Scientist: The target is a bacterial DSBA oxidoreductase: MKRRTVVVGALAVGAGTFAGGSWYVTRQREAEQAEAARAALQAQPEALIRPYSPILGPADAPVTLVEFFDPSCEACRAFHPVLNELRREYPVQLRVVLRYTPFHEGSDEAVRILEVARRQNLFEPVLDILFDQQPAWALHGQPRMDLAWKMAGEAGLDLSRAESERLHPEITGVLNQDMADVQAMQIEGTPTFFVNGERLAKLSIENLRASVSNAISELG

The starting minibinder is: QEEEYKKEFKKFFQPFEKQMKKRAKRQGGKGSKEAQKKVQKQAEKFFNRQFEYYLQDKKRQQQ

The two are predicted to dock like this:
């Protein structure tokens, strides 16, 4: 039985009671998500990081930031330059492991673009242009995947090779396994971040920077 | 012929289906019939799109 009537349904004098109640419900959801993430990771430790996952930065970096992301997600786009800044700030200590989470229509094809880009050694340039130009191609309900492919080509992707490479069954396997891991880890939204296996409970640029900075400071 | 490929692909797709069933069970099955139908519909859309790529690859491979 949920106790929302204690927090939400209380009609109290003043905005402070409503704000306090909303804060309390939000904090409880964050704690429930963090505990669910810990339980899911204990049940299936391999679901967080796969050997095939794209890695940005040194593969042997002591701090690992895992991002479950959707190429069509506006918040993922907003965090992308922050991740690039963190990698520049910690070029030997930090790696970013990316987990595909295609929740939007067209996002599974955007993942195929990125996996083709990996085969052509163009993952980062293609990821960068897809996020930079996301408003043009990632139209909710009507994605322009023709534009997404064209933009990948502008970043250097060989589109003639892509005609067969995008069908490769290994990409289908990546998509199936990453989506299975998304369900196993109970990912409900993107981006979702884990720093050294611990889920970032409150999603904000400030909290992400602090979590990464704290993990780096713990190395020494 | 396509039905045979579909049966084959369903086995390949099992890791995703297994986790979808586990997630539905953990949600207590009490969300609503609407929430359960929405999850099922989204899973079917994802399956169908991945099966289309599987079929295209089969046709391209040429025996």
């Amino acid at each position: 039985m949920k106790r929302r009537t204690v927090v939400v349904g209380a009609l109290a004098v003043g905005a402070g009671t409503f704000a306090g109640g909303s804060w309390y419900v939000t904090r409880q959801r964050e704690a429930e998500q963090a505990e669910a993430a810990r339980a899911a990771l204990q049940a299936q430790p391999e679901a967080l990081i796969r050997p095939y996952s794209p890695i940005l930065g040194p593969a042997d970096a002591p701090v690992t930031l895992v991002e479950f992301f959707d190429p069509s997600c506006e918040a993922c786009r907003a965090f992308h330059p922050v991740l690039n800044e963190l990698r520049r700030e910690y070029p030997v200590q930090l790696r970013v492991v990316l987990r595909y989470t295609p929740f939007h229509e067209g996002s599974d094809e955007a993942v195929r673009i990125l996996e083709v880009a990996r085969r052509q050694n163009l993952f980062e340039p293609v990821l960068d242009i897809l996020f930079d130009q996301q408003p043009a191609w990632a139209l909710h309900g009507q994605p322009r995947m023709d534009l997404a492919w064209k933009m990948a080509g502008e970043a250097g992707l060989d589109l003639s090779r892509a005609e067969s490479e995008r069908l490769h069954p290994e990409i289908t396997g990546v998509l199936n396994q990453d989506m299975a891991d998304v369900q196993a880890m109970q990912i409900e939204g993107t981006p979702t971040f884990f720093v050294n296996g611990e889920r970032l409970a409150k999603l904000s640029i400030e909290n992400l920077r602090a979590s990464v900075s704290n993990a780096i400071s713990e190395l020494g | 012929q396509e039905e045979e490929y579909k049966k084959e692909f369903k086995k390949f797709f099992q890791p995703f289906e297994k986790q979808m069933k586990k997630r539905a069970k953990r949600q207590g099955g009490k969300g609503s019939k609407e929430a359960q139908k929405k999850v099922q519909k989204q899973a079917e859309k994802f399956f169908n799109r991945q099966f289309e790529y599987y079929l295209q690859d089969k046709k391209r491979q040429q025996q």

All structures and outcomes here are predicted by models, and none has been checked by experiment.

What does the first step, p.Phe12Tyr with p.Phe16Tyr in the binder's first helix, do?

Colleague: Computed binding holds level, so the starting design remains the incumbent. Phe12 rests against the target's Thr172 and Gly173, whereas Tyr12 makes a backbone hydrogen bond with Asn176. Tyr16 keeps Phe16's contacts with target Met179 and Ala180 but loses Gln183. Together, the added hydroxyls bring no apparent benefit.

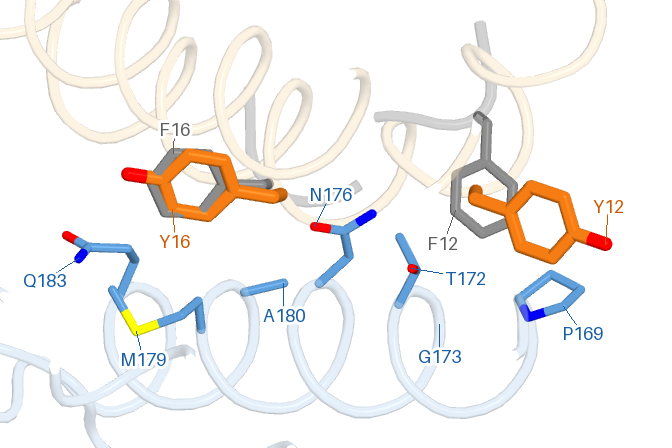
Mutations p.Phe12Tyr and p.Phe16Tyr near target Thr172, Asn176 and Met179, with old side chains gray, new ones orange and target residues blue. Only one of the repeated predictions is pictured each time, with dashes for its possible hydrogen bonds; the text counts only contacts that most of the models share.

Scientist: What about p.Gln50His, in the second helix?

Colleague: It ranks lower. Gln50 hydrogen-bonds to the target's Asp108 and Arg112, and the variant cannot be placed reliably. A glutamine amide donates and accepts hydrogen bonds at once, and the shorter, stiffer histidine may not reach both partners.

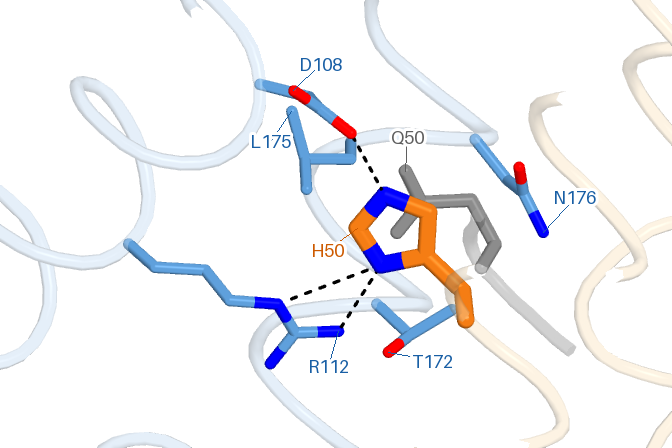
Mutation p.Gln50His beside target Asp108 and Arg112.

Scientist: And p.Phe12Tyr on its own?

Colleague: Predicted affinity is essentially unchanged, and the incumbent stays. Packing against target Thr172 and Gly173 again gives way to a backbone hydrogen bond with Asn176, apparently an even trade.

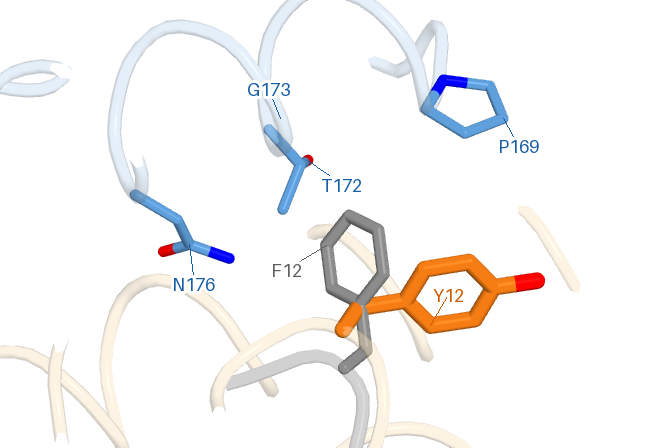
Mutation p.Phe12Tyr with target Thr172, Gly173 and Asn176.

Scientist: How does p.Gln19Tyr fare, further along the first helix?

Colleague: It is expected to reduce affinity. Gln19 hydrogen-bonds to target Gln44 and lies against Ala180, Gln183 and Ala184. The variant's placement is uncertain, but a bulky ring may fit poorly where the slender amide sits.

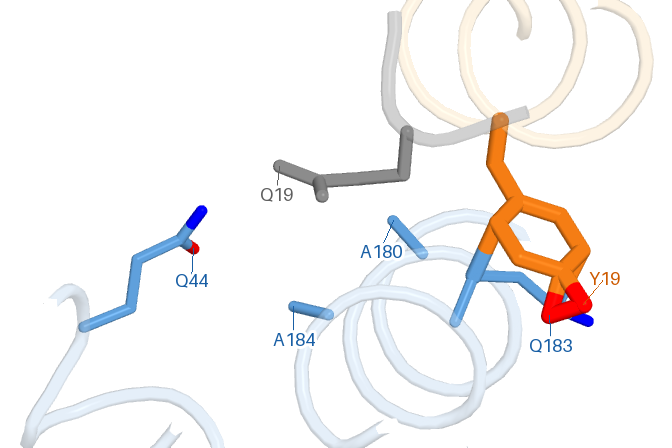
Mutation p.Gln19Tyr among target Gln44, Ala180, Gln183 and Ala184.

Scientist: What happens with p.Tyr53Gln in the second helix?

Colleague: Computed binding goes down sharply. Tyr53 lies against the target's Arg112 and Leu167, and no dependable binding arrangement emerges with glutamine. The ring probably offers both side chains a broad surface that a flexible amide cannot supply.

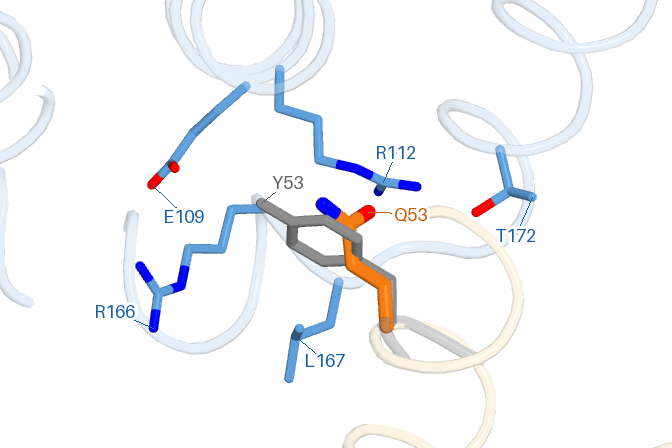
Mutation p.Tyr53Gln, laid onto the earlier design's pose, near target Arg112 and Leu167.

Scientist: What does a larger ring do, as in p.Phe12Trp?

Colleague: That variant ranks lower. Its position on the target is unclear, so its contacts are too. Phe12 sits against the target helix at Thr172 and Gly173, where an indole may be awkward to accommodate.

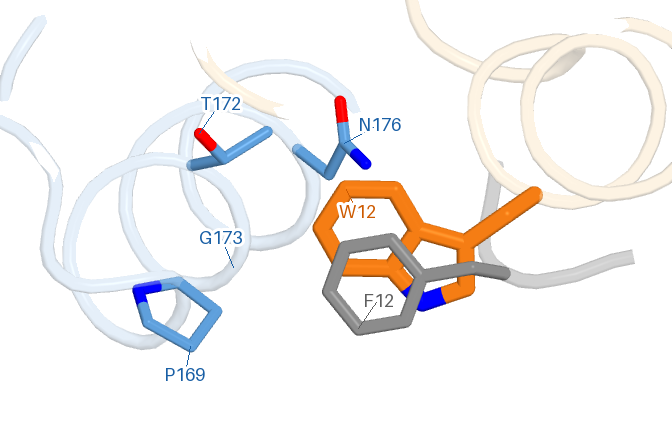
Mutation p.Phe12Trp near target Pro169, Thr172 and Gly173.

Scientist: And p.Arg60Tyr, near the binder's C-terminus?

Colleague: It ranks about the same and is not kept. Arg60 contacts target Ser164, and tyrosine retains that contact while also reaching Leu167. Touching an extra residue does not necessarily improve predicted affinity.

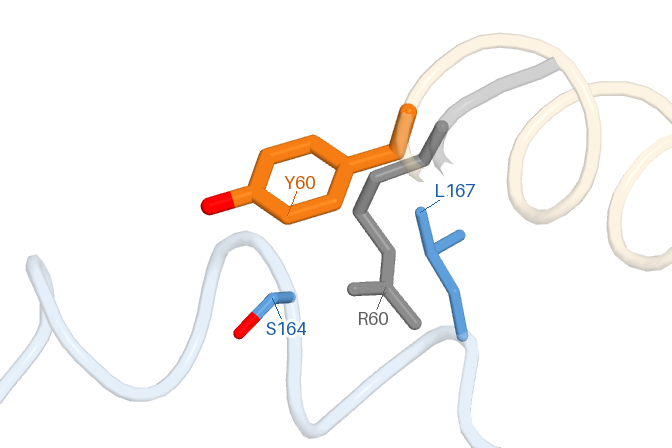
Mutation p.Arg60Tyr beside target Ser164 and Leu167.

Scientist: What comes of pairing p.Phe12Leu with p.Gln19Tyr?

Colleague: Computed binding goes down. The model cannot settle on a placement, so the original contacts, including those with target Thr172 and Gln44, are in doubt. Since p.Gln19Tyr ranks lower by itself, this step says little about leucine at binder position 12.

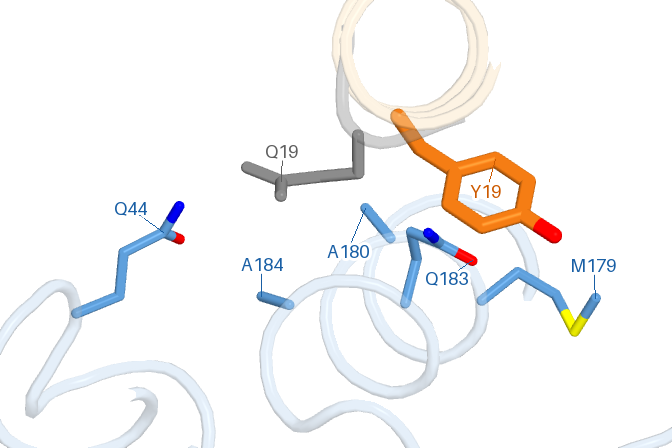
Mutation p.Gln19Tyr near target Gln44, Met179 and Gln183.

Scientist: How about p.Asp57Trp in the second helix?

Colleague: It is expected to enhance affinity, and the variant becomes the incumbent. Asp57 only grazes the target's Leu167 and Pro169, while tryptophan settles against both. A large hydrophobic ring probably suits this nonpolar patch better than a small carboxylate. Binder Arg60 also gains contact with Leu167, though binder Arg23 loses its packing against Gln183.

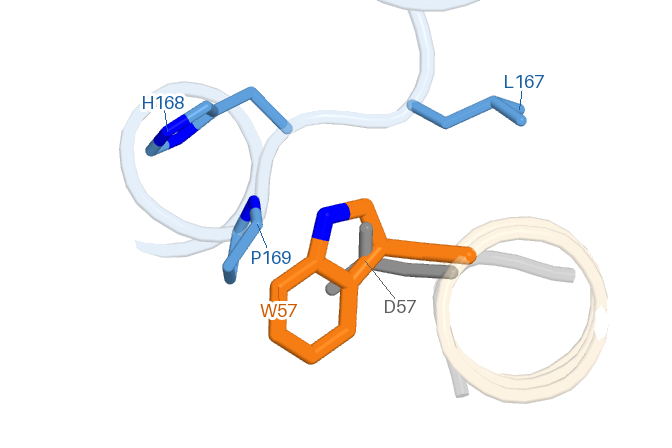
Mutation p.Asp57Trp with target Leu167, His168 and Pro169.

Scientist: With Trp57 in place, what do p.Phe12Trp and the second-helix mutation p.Arg49Lys do?

Colleague: The pair ranks lower. Binder residue 12 moves from target Gly173 to Pro169 and Thr172, and Lys49 preserves arginine's salt bridge with target Asp108. These contacts don't explain the drop. The earlier result for tryptophan alone makes it a suspect, but lysine may contribute.

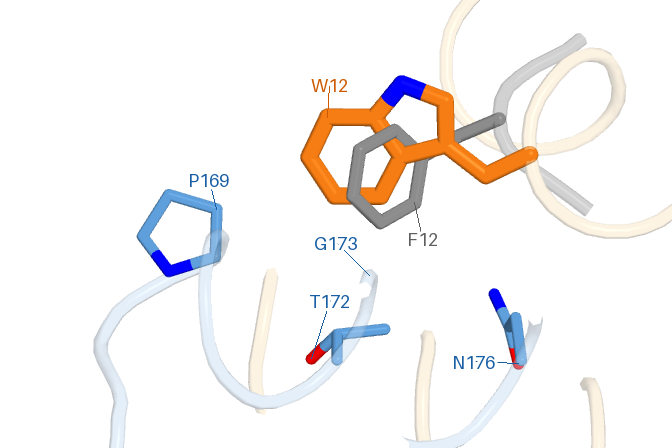
Mutation p.Phe12Trp beside target Pro169, Thr172, Gly173 and Asn176.

Scientist: And p.Gln50Ser together with p.Arg60Pro?

Colleague: Computed binding falls steeply, and there is no trustworthy model of the complex. Serine is probably too short to bridge target Asp108 and Arg112. Proline removes the arginine side chain that meets target Leu167, and it can disrupt a helix. Either or both could be responsible.

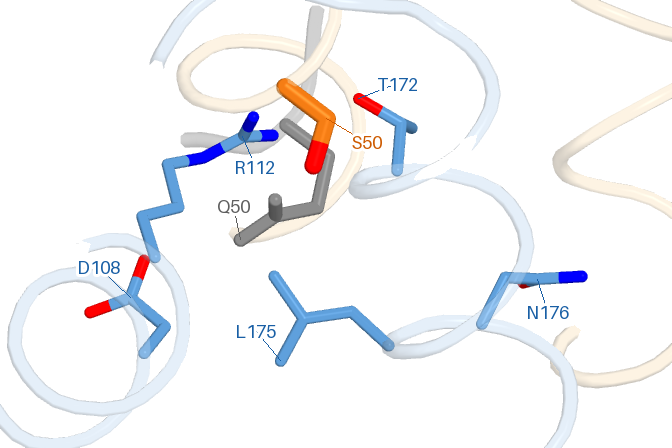
Mutation p.Gln50Ser near target Asp108 and Arg112.

Scientist: What about an acid there, p.Gln50Asp?

Colleague: It is expected to reduce affinity. The hydrogen bonds to target Asp108 and Arg112 disappear, and Asp50 touches Thr172 instead. Binder Arg49 also loses its packing against Asp108. Aspartate lacks the amide's donor group and may be repelled by that acidic target residue.

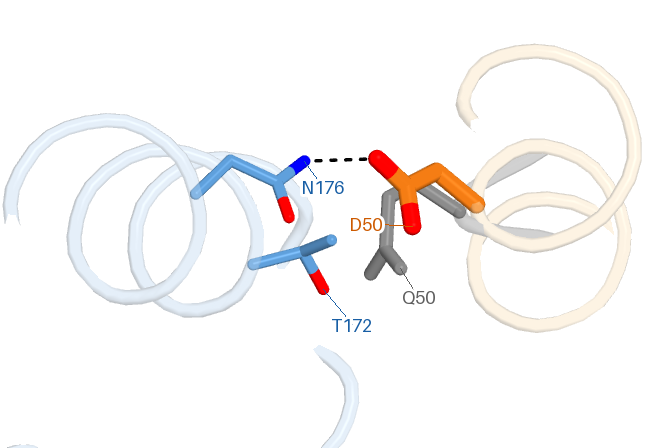
Mutation p.Gln50Asp near target Thr172 and Asn176, with the old binder laid onto the new pose.

Scientist: How does p.Phe46His fare, one turn earlier in that helix?

Colleague: It ranks higher and joins Trp57 in the incumbent. Phe46 contacts target Leu175 and Met179, while histidine keeps only Met179, so local packing doesn't explain the gain. Adjustments elsewhere may matter: binder Phe12 gains a backbone hydrogen bond with Asn176 and binder Tyr54 reaches Pro169, although the binder's Phe13 and Arg26 lose contacts.

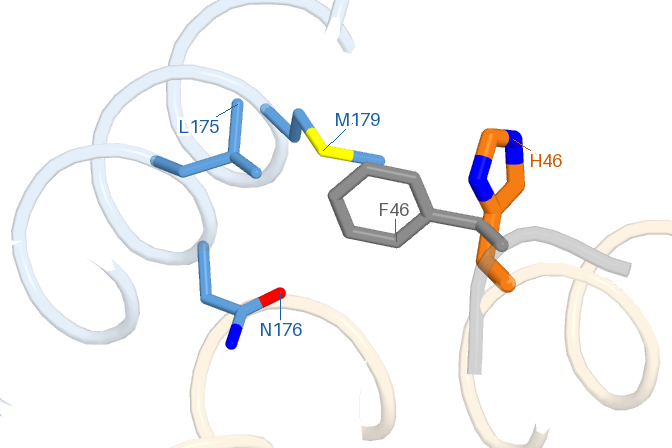
Mutation p.Phe46His with target Leu175, Asn176 and Met179.

Scientist: What does p.Pro15Asn do within the first helix?

Colleague: Computed binding goes down. Pro15 only brushes target Gln177 and Ala180, and asparagine just skims Ala180. However, binder Phe12 loses its Pro169 contact and its hydrogen bond with Asn176, despite some new contacts elsewhere. The proline may shape the helix in a way that positions its neighbours.

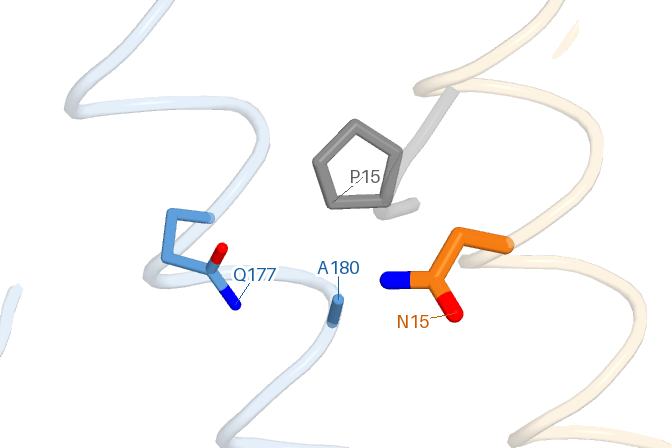
Mutation p.Pro15Asn beside target Gln177 and Ala180.

Scientist: What about p.Met20Trp in the first helix with p.Lys45Arg in the second?

Colleague: Computed binding goes up, and both are carried forward. Met20 touches target Gln183, whereas Trp20 lies against Phe103 and Met179 and hydrogen-bonds to the backbone of Pro102 and Phe103. Lys45 has no lasting target contact, but Arg45 forms a salt bridge with Glu105. The binder shifts, its Phe16 gaining target Pro102 and leaving Ala180. Engaging this target loop plausibly helps, though neither mutation can be credited alone.

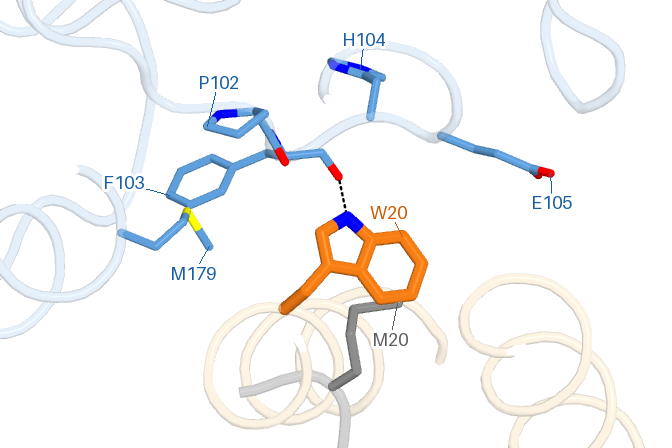
Mutation p.Met20Trp near target Pro102, Phe103 and Met179, with the old binder laid onto the new pose.

Scientist: And p.Phe16Val?

Colleague: It ranks lower. Phe16 spans the target's Pro102, Leu175, Asn176 and Met179, while valine reaches only Asn176 and Ala180. The binder shifts again, and its Phe12 and Phe13 lose contacts. Valine is probably too small to link the target's loop and helix.

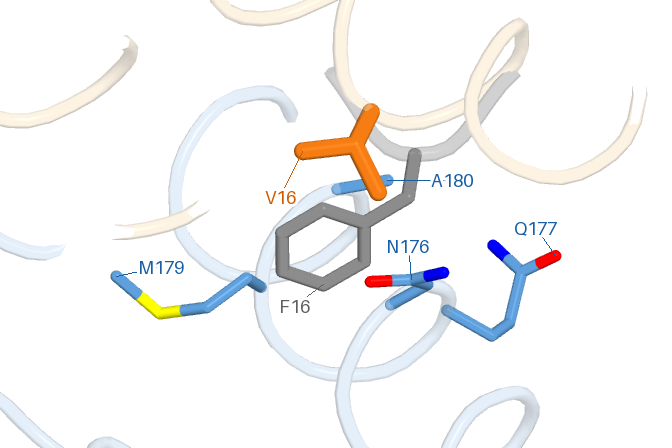
Mutation p.Phe16Val near target Asn176, Met179 and Ala180, with the old binder laid onto the new pose.

Scientist: Which design is best overall?

Colleague: The one carrying p.Met20Trp, p.Lys45Arg, p.Phe46His and p.Asp57Trp. It ranks far higher than the start, and its interface is predicted with confidence. Its sequence is: QEEEYKKEFKKFFQPFEKQWKKRAKRQGGKGSKEAQKKVQKQAERHFNRQFEYYLQWKKRQQQ

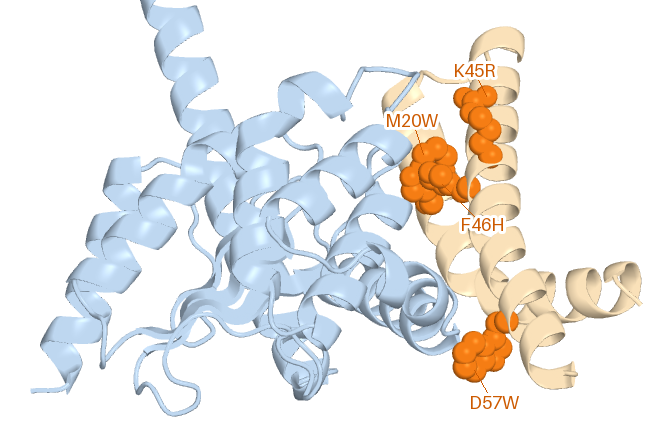
The final complex, with the target pale blue, the binder pale orange and side chains that differ from the start as orange spheres.

Scientist: So what does this target want from a binder?

Colleague: On the binder's second helix, the predictions favor aromatic side chains around target Leu167, with Tyr53 also covering Arg112 and Trp57 covering Pro169. They favor glutamine at 50, bridging target Asp108 and Arg112. Histidine is preferred to phenylalanine at 46, which ends up beside target Glu105 and Asp108.

On the first helix, they favor an aromatic ring at 16 against target Met179, and phenylalanine or tyrosine at 12. Binder Trp20 and Arg45 are favored as a pair, offering hydrogen bonding, packing and positive charge to the target loop from Pro102 to Glu105.

They argue against tryptophan at binder position 12, asparagine for Pro15, valine at 16, tyrosine at 19, and histidine or aspartate at 50. The largest predicted losses come from replacing Tyr53 with glutamine and from combining Ser50 with Pro60.